The surface this binder covers is a largely helical, hydrophobic stretch near the N-terminus of a bacterial deazaflavin-dependent oxidoreductase of the nitroreductase family. Leucines, isoleucines and aromatic rings make up much of it, with a few polar and charged groups among them.

Here is the target: MIPPPHPNAIQRSLQTLSASAFGAKIFSYTFHHIDRPLLQATDGRFALSSLLGGLPIVILTTTGAKSGQPRAIPLIAIPDGEKIFLIASNWGGKNYPAWYHNLRANPRAKVTYGGKTRAFVAHEAKGKEYETYWQRAVDLYKGYALYKTRTGGRPIPIMVLEPRDE

And here is the starting design, a 78-residue minibinder with two helices: MADLNDFTERELLVIVKILERVQKDLKPMLAKLRKEAKEQGVPDEEFIKIATDYYDKFMKILNLARNALEEKIRERRQ

Every structure and outcome we'll discuss is a computed prediction, with no affinity measurement behind it. Each trial makes substitutions in the binder and is compared with the baseline, the best design up to that point.

Trial 1, L19M/I61F, underperforms badly in silico. In the baseline, binder I61 on the second helix nestles against target L48, L51 and L52, while binder L19 only grazes target I34 and L38. The variant has no reliable modelled pose. A rigid ring may fit poorly among those leucines, but we can't separate the two substitutions.

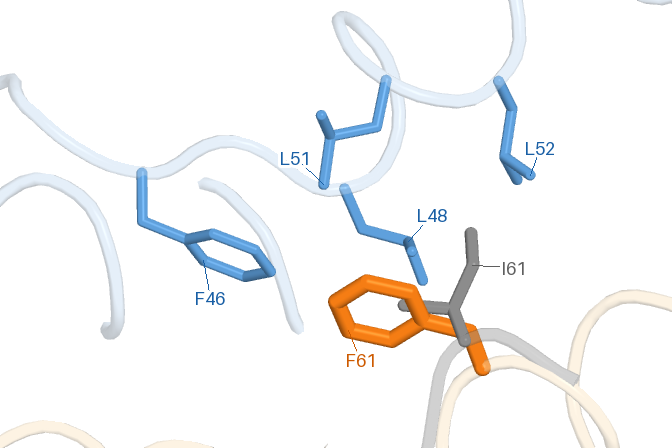
Binder I61F beside target F46, L48, L51 and L52, with the old side chain gray, the new one orange and the target's residues blue. Only one of the repeated predictions is pictured each time, with dashes for its possible hydrogen bonds; the discussion ignores those that don't recur across predictions.

In trial 2, L33M/Q40F is predicted to diminish binding. On the first helix, binder L33 rests on target I26, and the longer methionine also reaches target F22 and Y29. Binder Q40 only brushes target K25, and phenylalanine finds no lasting partner. Perhaps an unpartnered ring is the cost; either way, wider contact doesn't guarantee a better design.

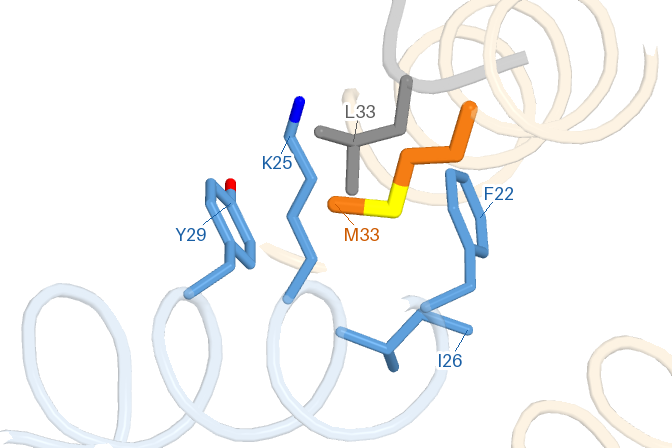
Binder L33M with target F22, K25, I26 and Y29.

Trial 3 tries E11Q/L19S, and predicted binding falls sharply. Binder E11 forms a salt bridge with target R45, which neutral glutamine cannot keep, and serine removes hydrophobic bulk at binder position 19. With no dependable pose to inspect, we can't say which change matters.

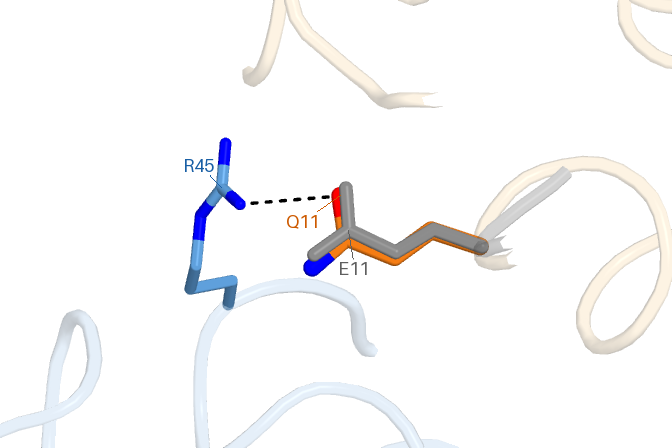
Binder E11Q next to target R45.

Trial 4, F7Y/Q40D, outperforms the baseline in silico. Binder F7, in the N-terminal loop, lies against target R45 and F46. Tyrosine keeps that packing and adds a hydrogen bond to the R45 backbone, a plausible source of the gain. Aspartate at binder position 40, like glutamine, only brushes target K25 here, though its charge suits a lysine. Elsewhere, binder L33 picks up target K25, and binder M1 loses target L51. Both substitutions carry forward.

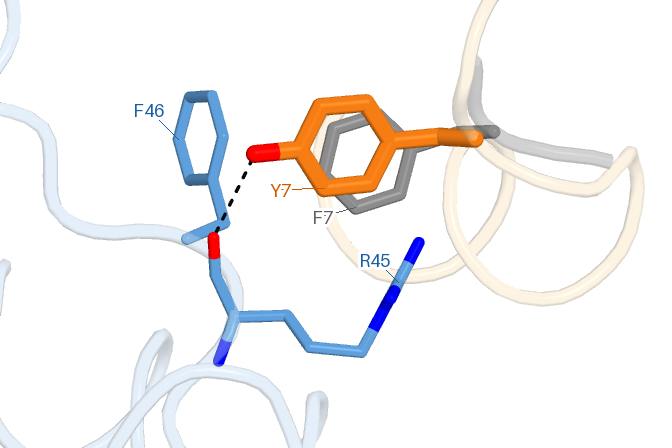
Binder F7Y against target R45 and F46.

With E11Q/I61L, trial 5 falls far below the new baseline in silico. Again the salt bridge to target R45 is given up, and the binder side chain facing target L48, L51 and L52 keeps its size but changes its branching. No convincing pose emerges. Shape may matter at position 61, but E11Q clouds that reading.

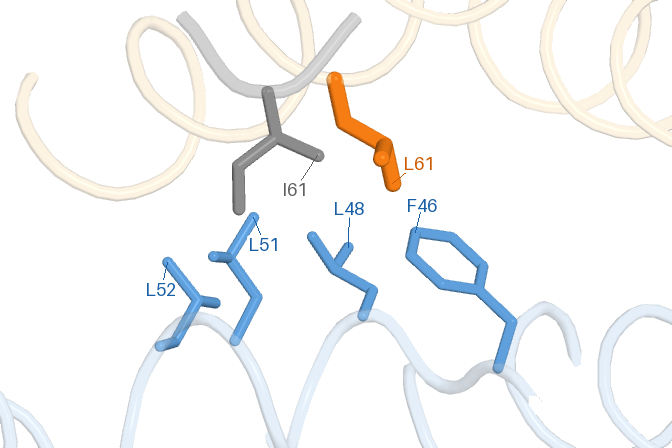
Binder I61L among target F46, L48, L51 and L52.

Trial 6 brings M29W/Y54M and a large predicted loss of binding. Binder M29 leans on target Y29, while binder Y54 packs against target I26 and F27 and hydrogen-bonds to target T30. Methionine offers neither the ring nor the hydroxyl, and tryptophan adds considerable bulk at position 29. Either might explain why the complex can't be modelled with confidence.

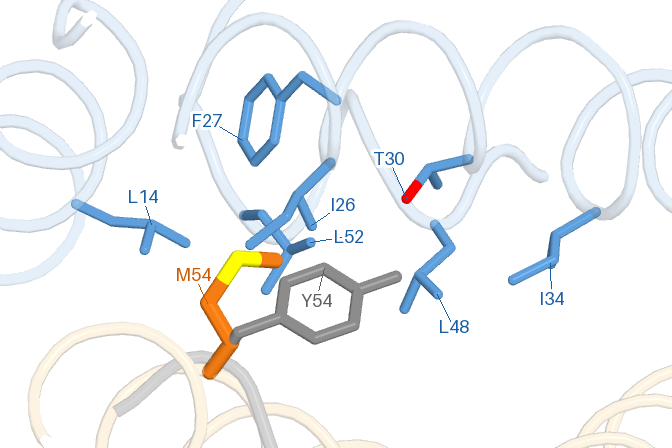
Binder Y54M amid target residues including I26, F27 and T30.

V22F/M29L, in trial 7, underperforms in silico. Binder position 22 still touches target I34, and binder position 29 still touches target Y29. The larger ring and the shorter, branched leucine keep the same partners, so the contacts don't explain the decline.

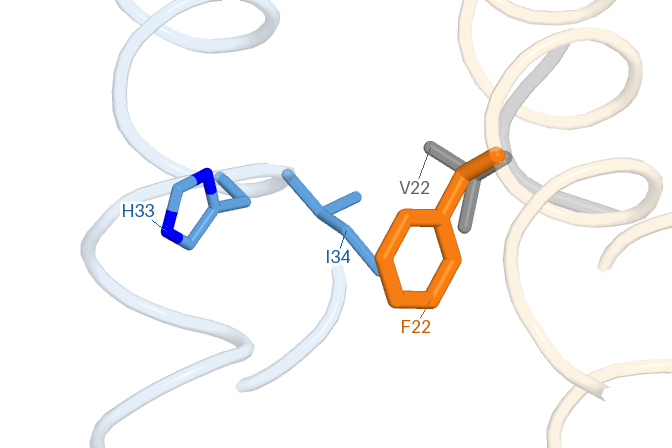
Binder V22F near target H33 and I34.

Trial 8 is L33N/F58W, predicted to diminish binding severely. In this baseline, binder L33 sits against target F22, K25 and I26, and binder F58 against target L48. The variant yields no trustworthy pose. Polar asparagine is probably a poor match for a mostly greasy patch, and tryptophan may be too large for its place.

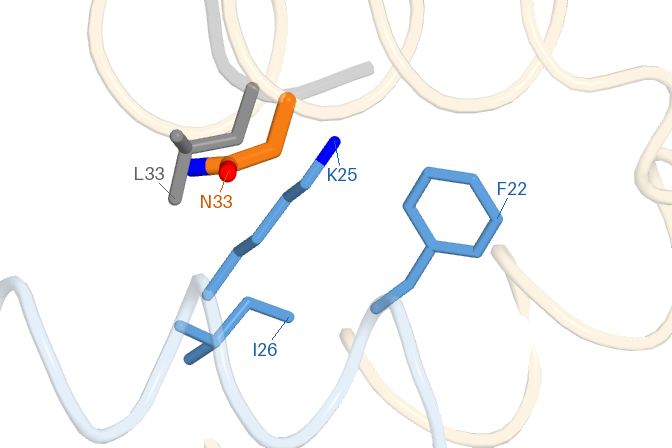
Binder L33N facing target F22, K25 and I26.

In trial 9, E11I/F58Y is predicted to boost binding. Binder position 11 trades its salt bridge with target R45 for packing on target T42, which binder I15 stops touching. Tyrosine at binder position 58 keeps the contact with target L48. So the salt bridge is dispensable, at least in this pairing. Exposed ion pairs often contribute little, and covering threonine's methyl group may be worth more, although F58Y could share the credit. Both substitutions join the baseline.

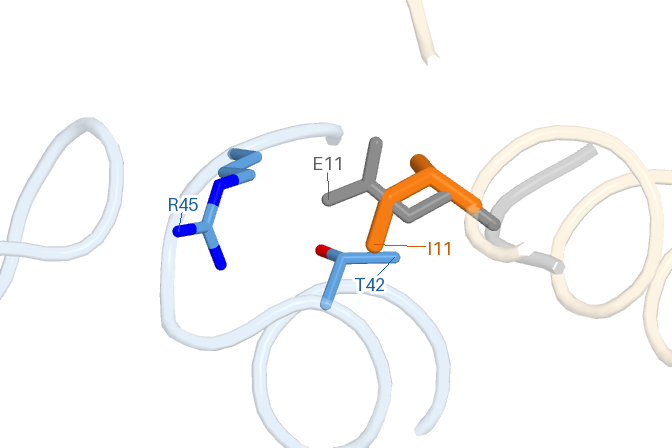
Binder E11I with target T42 and R45.

Trial 10, V14T/I15F, underperforms by a wide margin in silico. Binder V14 packs against target A41, which the more polar threonine hardly reaches. Phenylalanine at binder position 15 keeps target L38 and F46 and adds L48, and binder I18, L19 and Y58 gain target I34. But binder Y7 loses both its hydrogen bond and its packing with target R45, and binder K57 loses target L52. My reading is that the larger ring may shift how the whole binder sits.

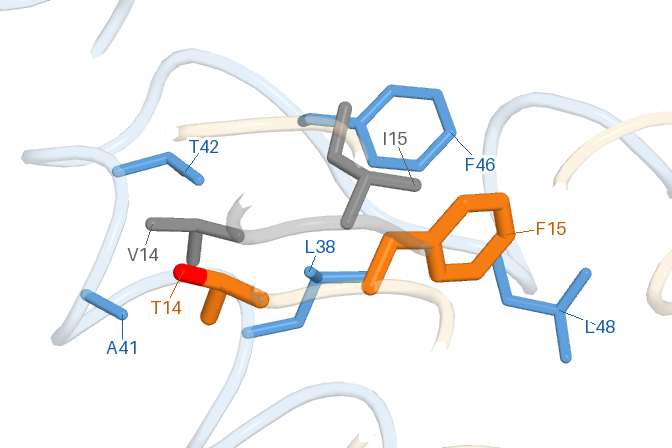
Binder V14T/I15F with target L38, A41, T42, F46 and L48.

For trial 11 we have Y7F/I61S, and predicted binding drops steeply. The reversion removes the hydroxyl of binder Y7, whose hydrogen bond goes to the target R45 backbone, and serine puts a small polar group opposite target L48, L51 and L52. There is no credible pose. Since the starting design docks with F7, I suspect the serine more.

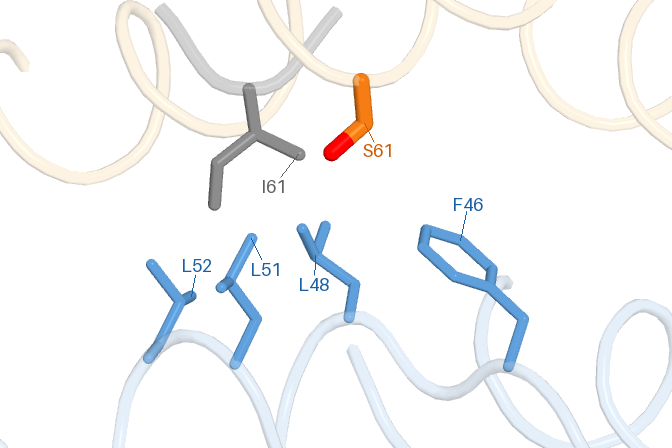
Binder I61S opposite target F46, L48, L51 and L52.

M1A/I15M, trial 12, is also predicted to diminish binding greatly. Alanine scarcely reaches target L51, where binder M1 rests in this baseline. Methionine at binder position 15 holds target F46 but lets go of L38. Binder Y58 gains target I34, yet packing disappears between binder L4 and target F46, binder Y7 and target R45, and binder I18 and target P37. This end of the interface seems to loosen, and isoleucine's compact shape may be what position 15 needs.

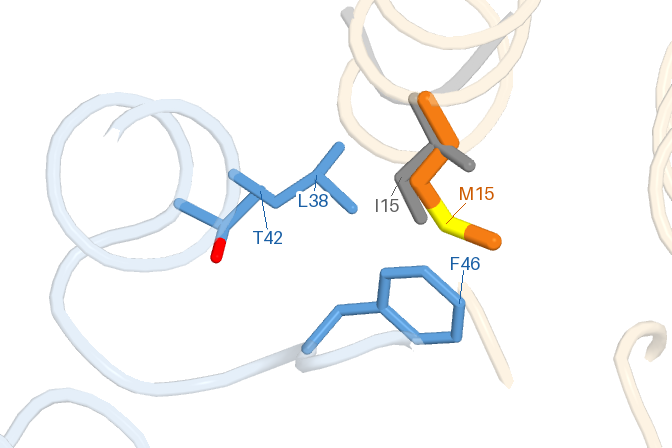
Binder I15M beside target L38, T42 and F46.

Trial 13 makes I50S/A51L, which heavily underperforms in silico. On the second helix, binder I50 packs against target F22, and binder A51 just skims it. No reliable pose is found. Serine likely takes away hydrophobic cover from that ring, while leucine may crowd a space that suits alanine.

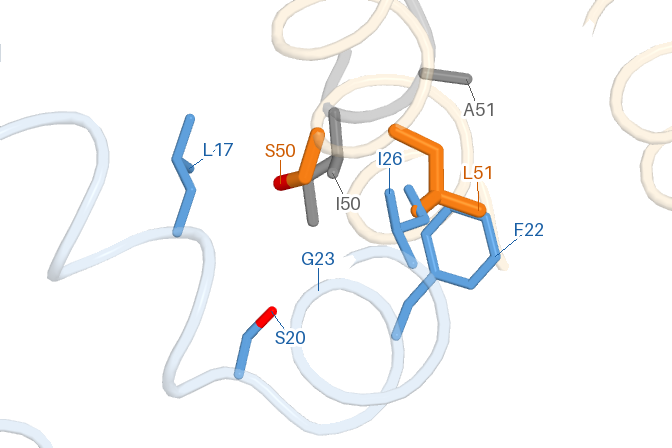
Binder I50S/A51L, laid onto the earlier design's pose, with target L17, S20, F22, G23 and I26.

With I11L/A51W in trial 14, the predicted loss of binding is again large, and the model settles on no clear arrangement. Binder I11 packs against target T42, and leucine is a modest change there. Swapping binder A51 for tryptophan beside target F22 is drastic, so crowding is my likelier suspect, though neither substitution is tested alone.

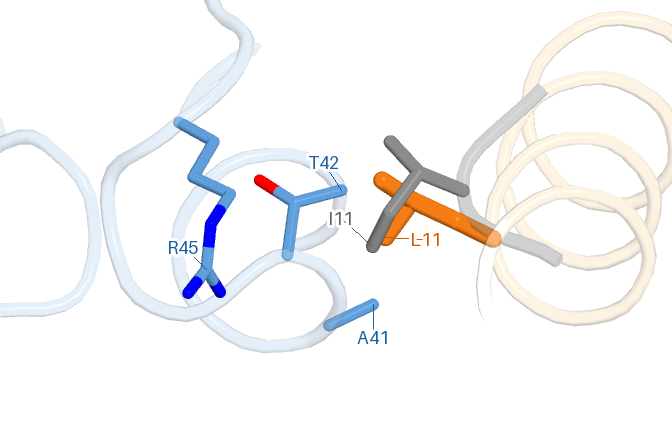
Binder I11L near target A41, T42 and R45.

Trial 15, I11V/V14A, performs about level with the baseline in silico. Valine at binder position 11 still packs against target T42, while alanine at position 14 only grazes target A41 and T42. A smaller branched side chain apparently serves at 11, and close contact at 14 looks optional, which points further toward I15F in trial 10. The baseline stays.

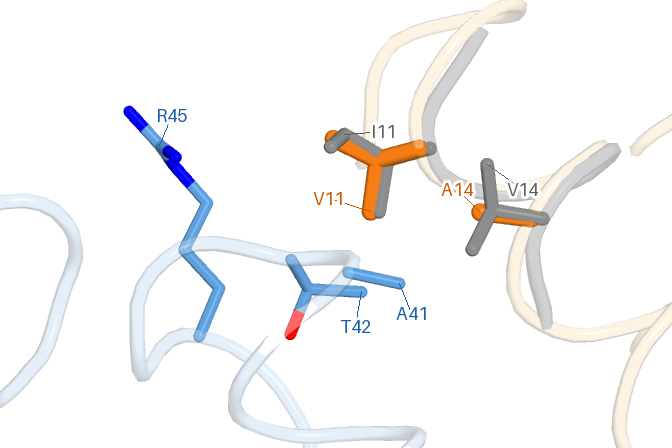
Binder I11V/V14A with target A41, T42 and R45.

In trial 16, L33H/D53E is predicted to diminish binding substantially. Histidine at binder position 33 keeps target F22 but loses the contacts leucine makes with K25 and I26. Binder position 53 touches target L17 with either acid. The visible damage is therefore at 33, where a polar ring probably suits the patch poorly.

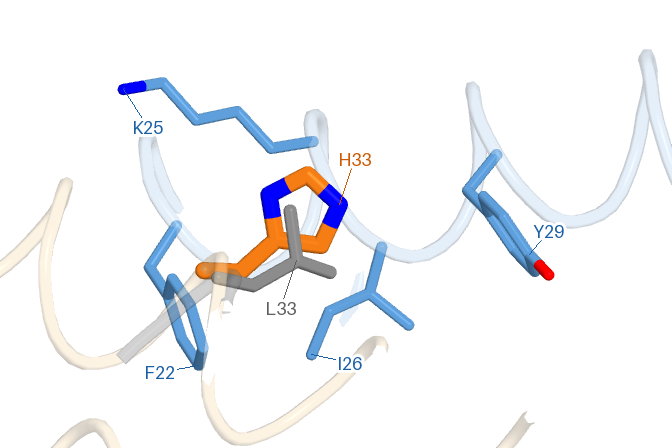
Binder L33H with target F22, K25, I26 and Y29.

D40Y/Y58S, in trial 17, underperforms dramatically in silico, leaving no pose we can trust. In the current baseline, binder D40 forms a salt bridge with target K25, and binder Y58 lies on target L48. Tyrosine removes the charge from one site and serine removes the ring from the other, so both losses could contribute.

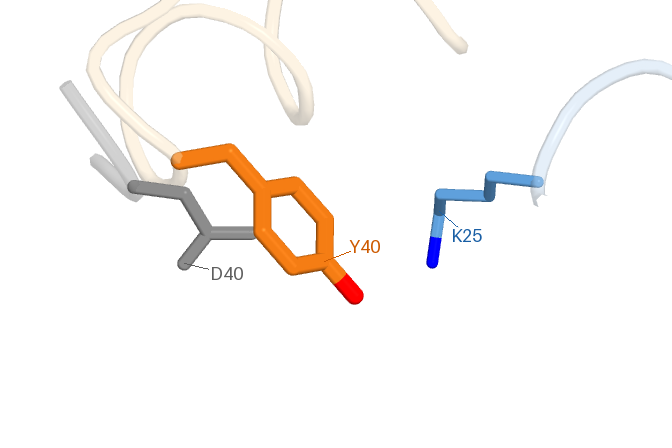
Binder D40Y beside target K25.

Trial 18 tries I18L/L33F, and predicted binding is much diminished. Leucine at binder position 18 keeps target P37 and L38 and adds I34. Phenylalanine at binder position 33 keeps target F22, K25 and I26 and adds Y29. These contacts don't account for the loss, though we see it echo trial 2, where reaching target Y29 from position 33 also accompanies a decline.

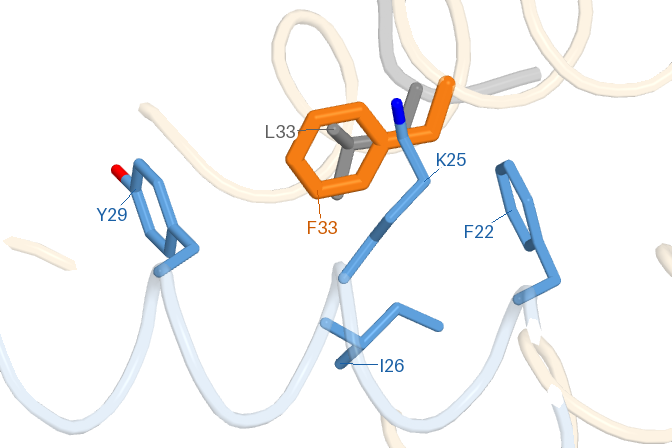
Binder L33F against target F22, K25, I26 and Y29.

The best design overall is thus the one from trial 9, carrying F7Y/E11I/Q40D/F58Y. It far outperforms the starting design in silico, and its interface is modelled with confidence.

Here is its sequence: MADLNDYTERILLVIVKILERVQKDLKPMLAKLRKEAKEDGVPDEEFIKIATDYYDKYMKILNLARNALEEKIRERRQ

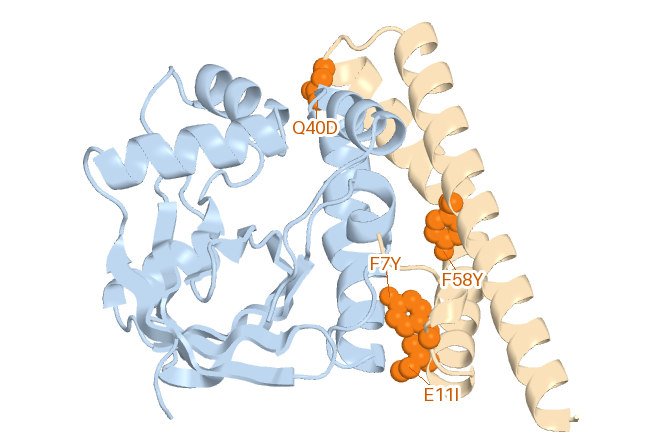
The whole final complex, with the target pale blue, the binder pale orange and the side chains that differ from the start as orange spheres.

So what does this target want? Bearing in mind that every substitution comes paired with another, the predictions favor closely fitted hydrophobic side chains with a few well-placed polar groups. In the binder's loop, that means tyrosine at 7, packing on target R45 and F46 and hydrogen-bonding to the R45 backbone. Along the first helix, they favor isoleucine or valine at 11 against target T42, isoleucines at 15 and 18 around target L38, leucine at 33 against target F22, K25 and I26, and aspartate at 40 near target K25.

On the binder's second helix, they favor isoleucine at 50 and a small alanine at 51 by target F22, tyrosine at 54 for target I26, F27 and T30, tyrosine at 58 on target L48, and isoleucine at 61 among target L48, L51 and L52.

The predictions argue against polar replacements at binder positions 33, 50 and 61, serine or tryptophan at 58, and extra bulk at 15, 22 or 51. Even swapping one hydrophobic side chain for another often accompanies a loss, so on this surface, computed binding seems to follow fit more than the sheer extent of contact.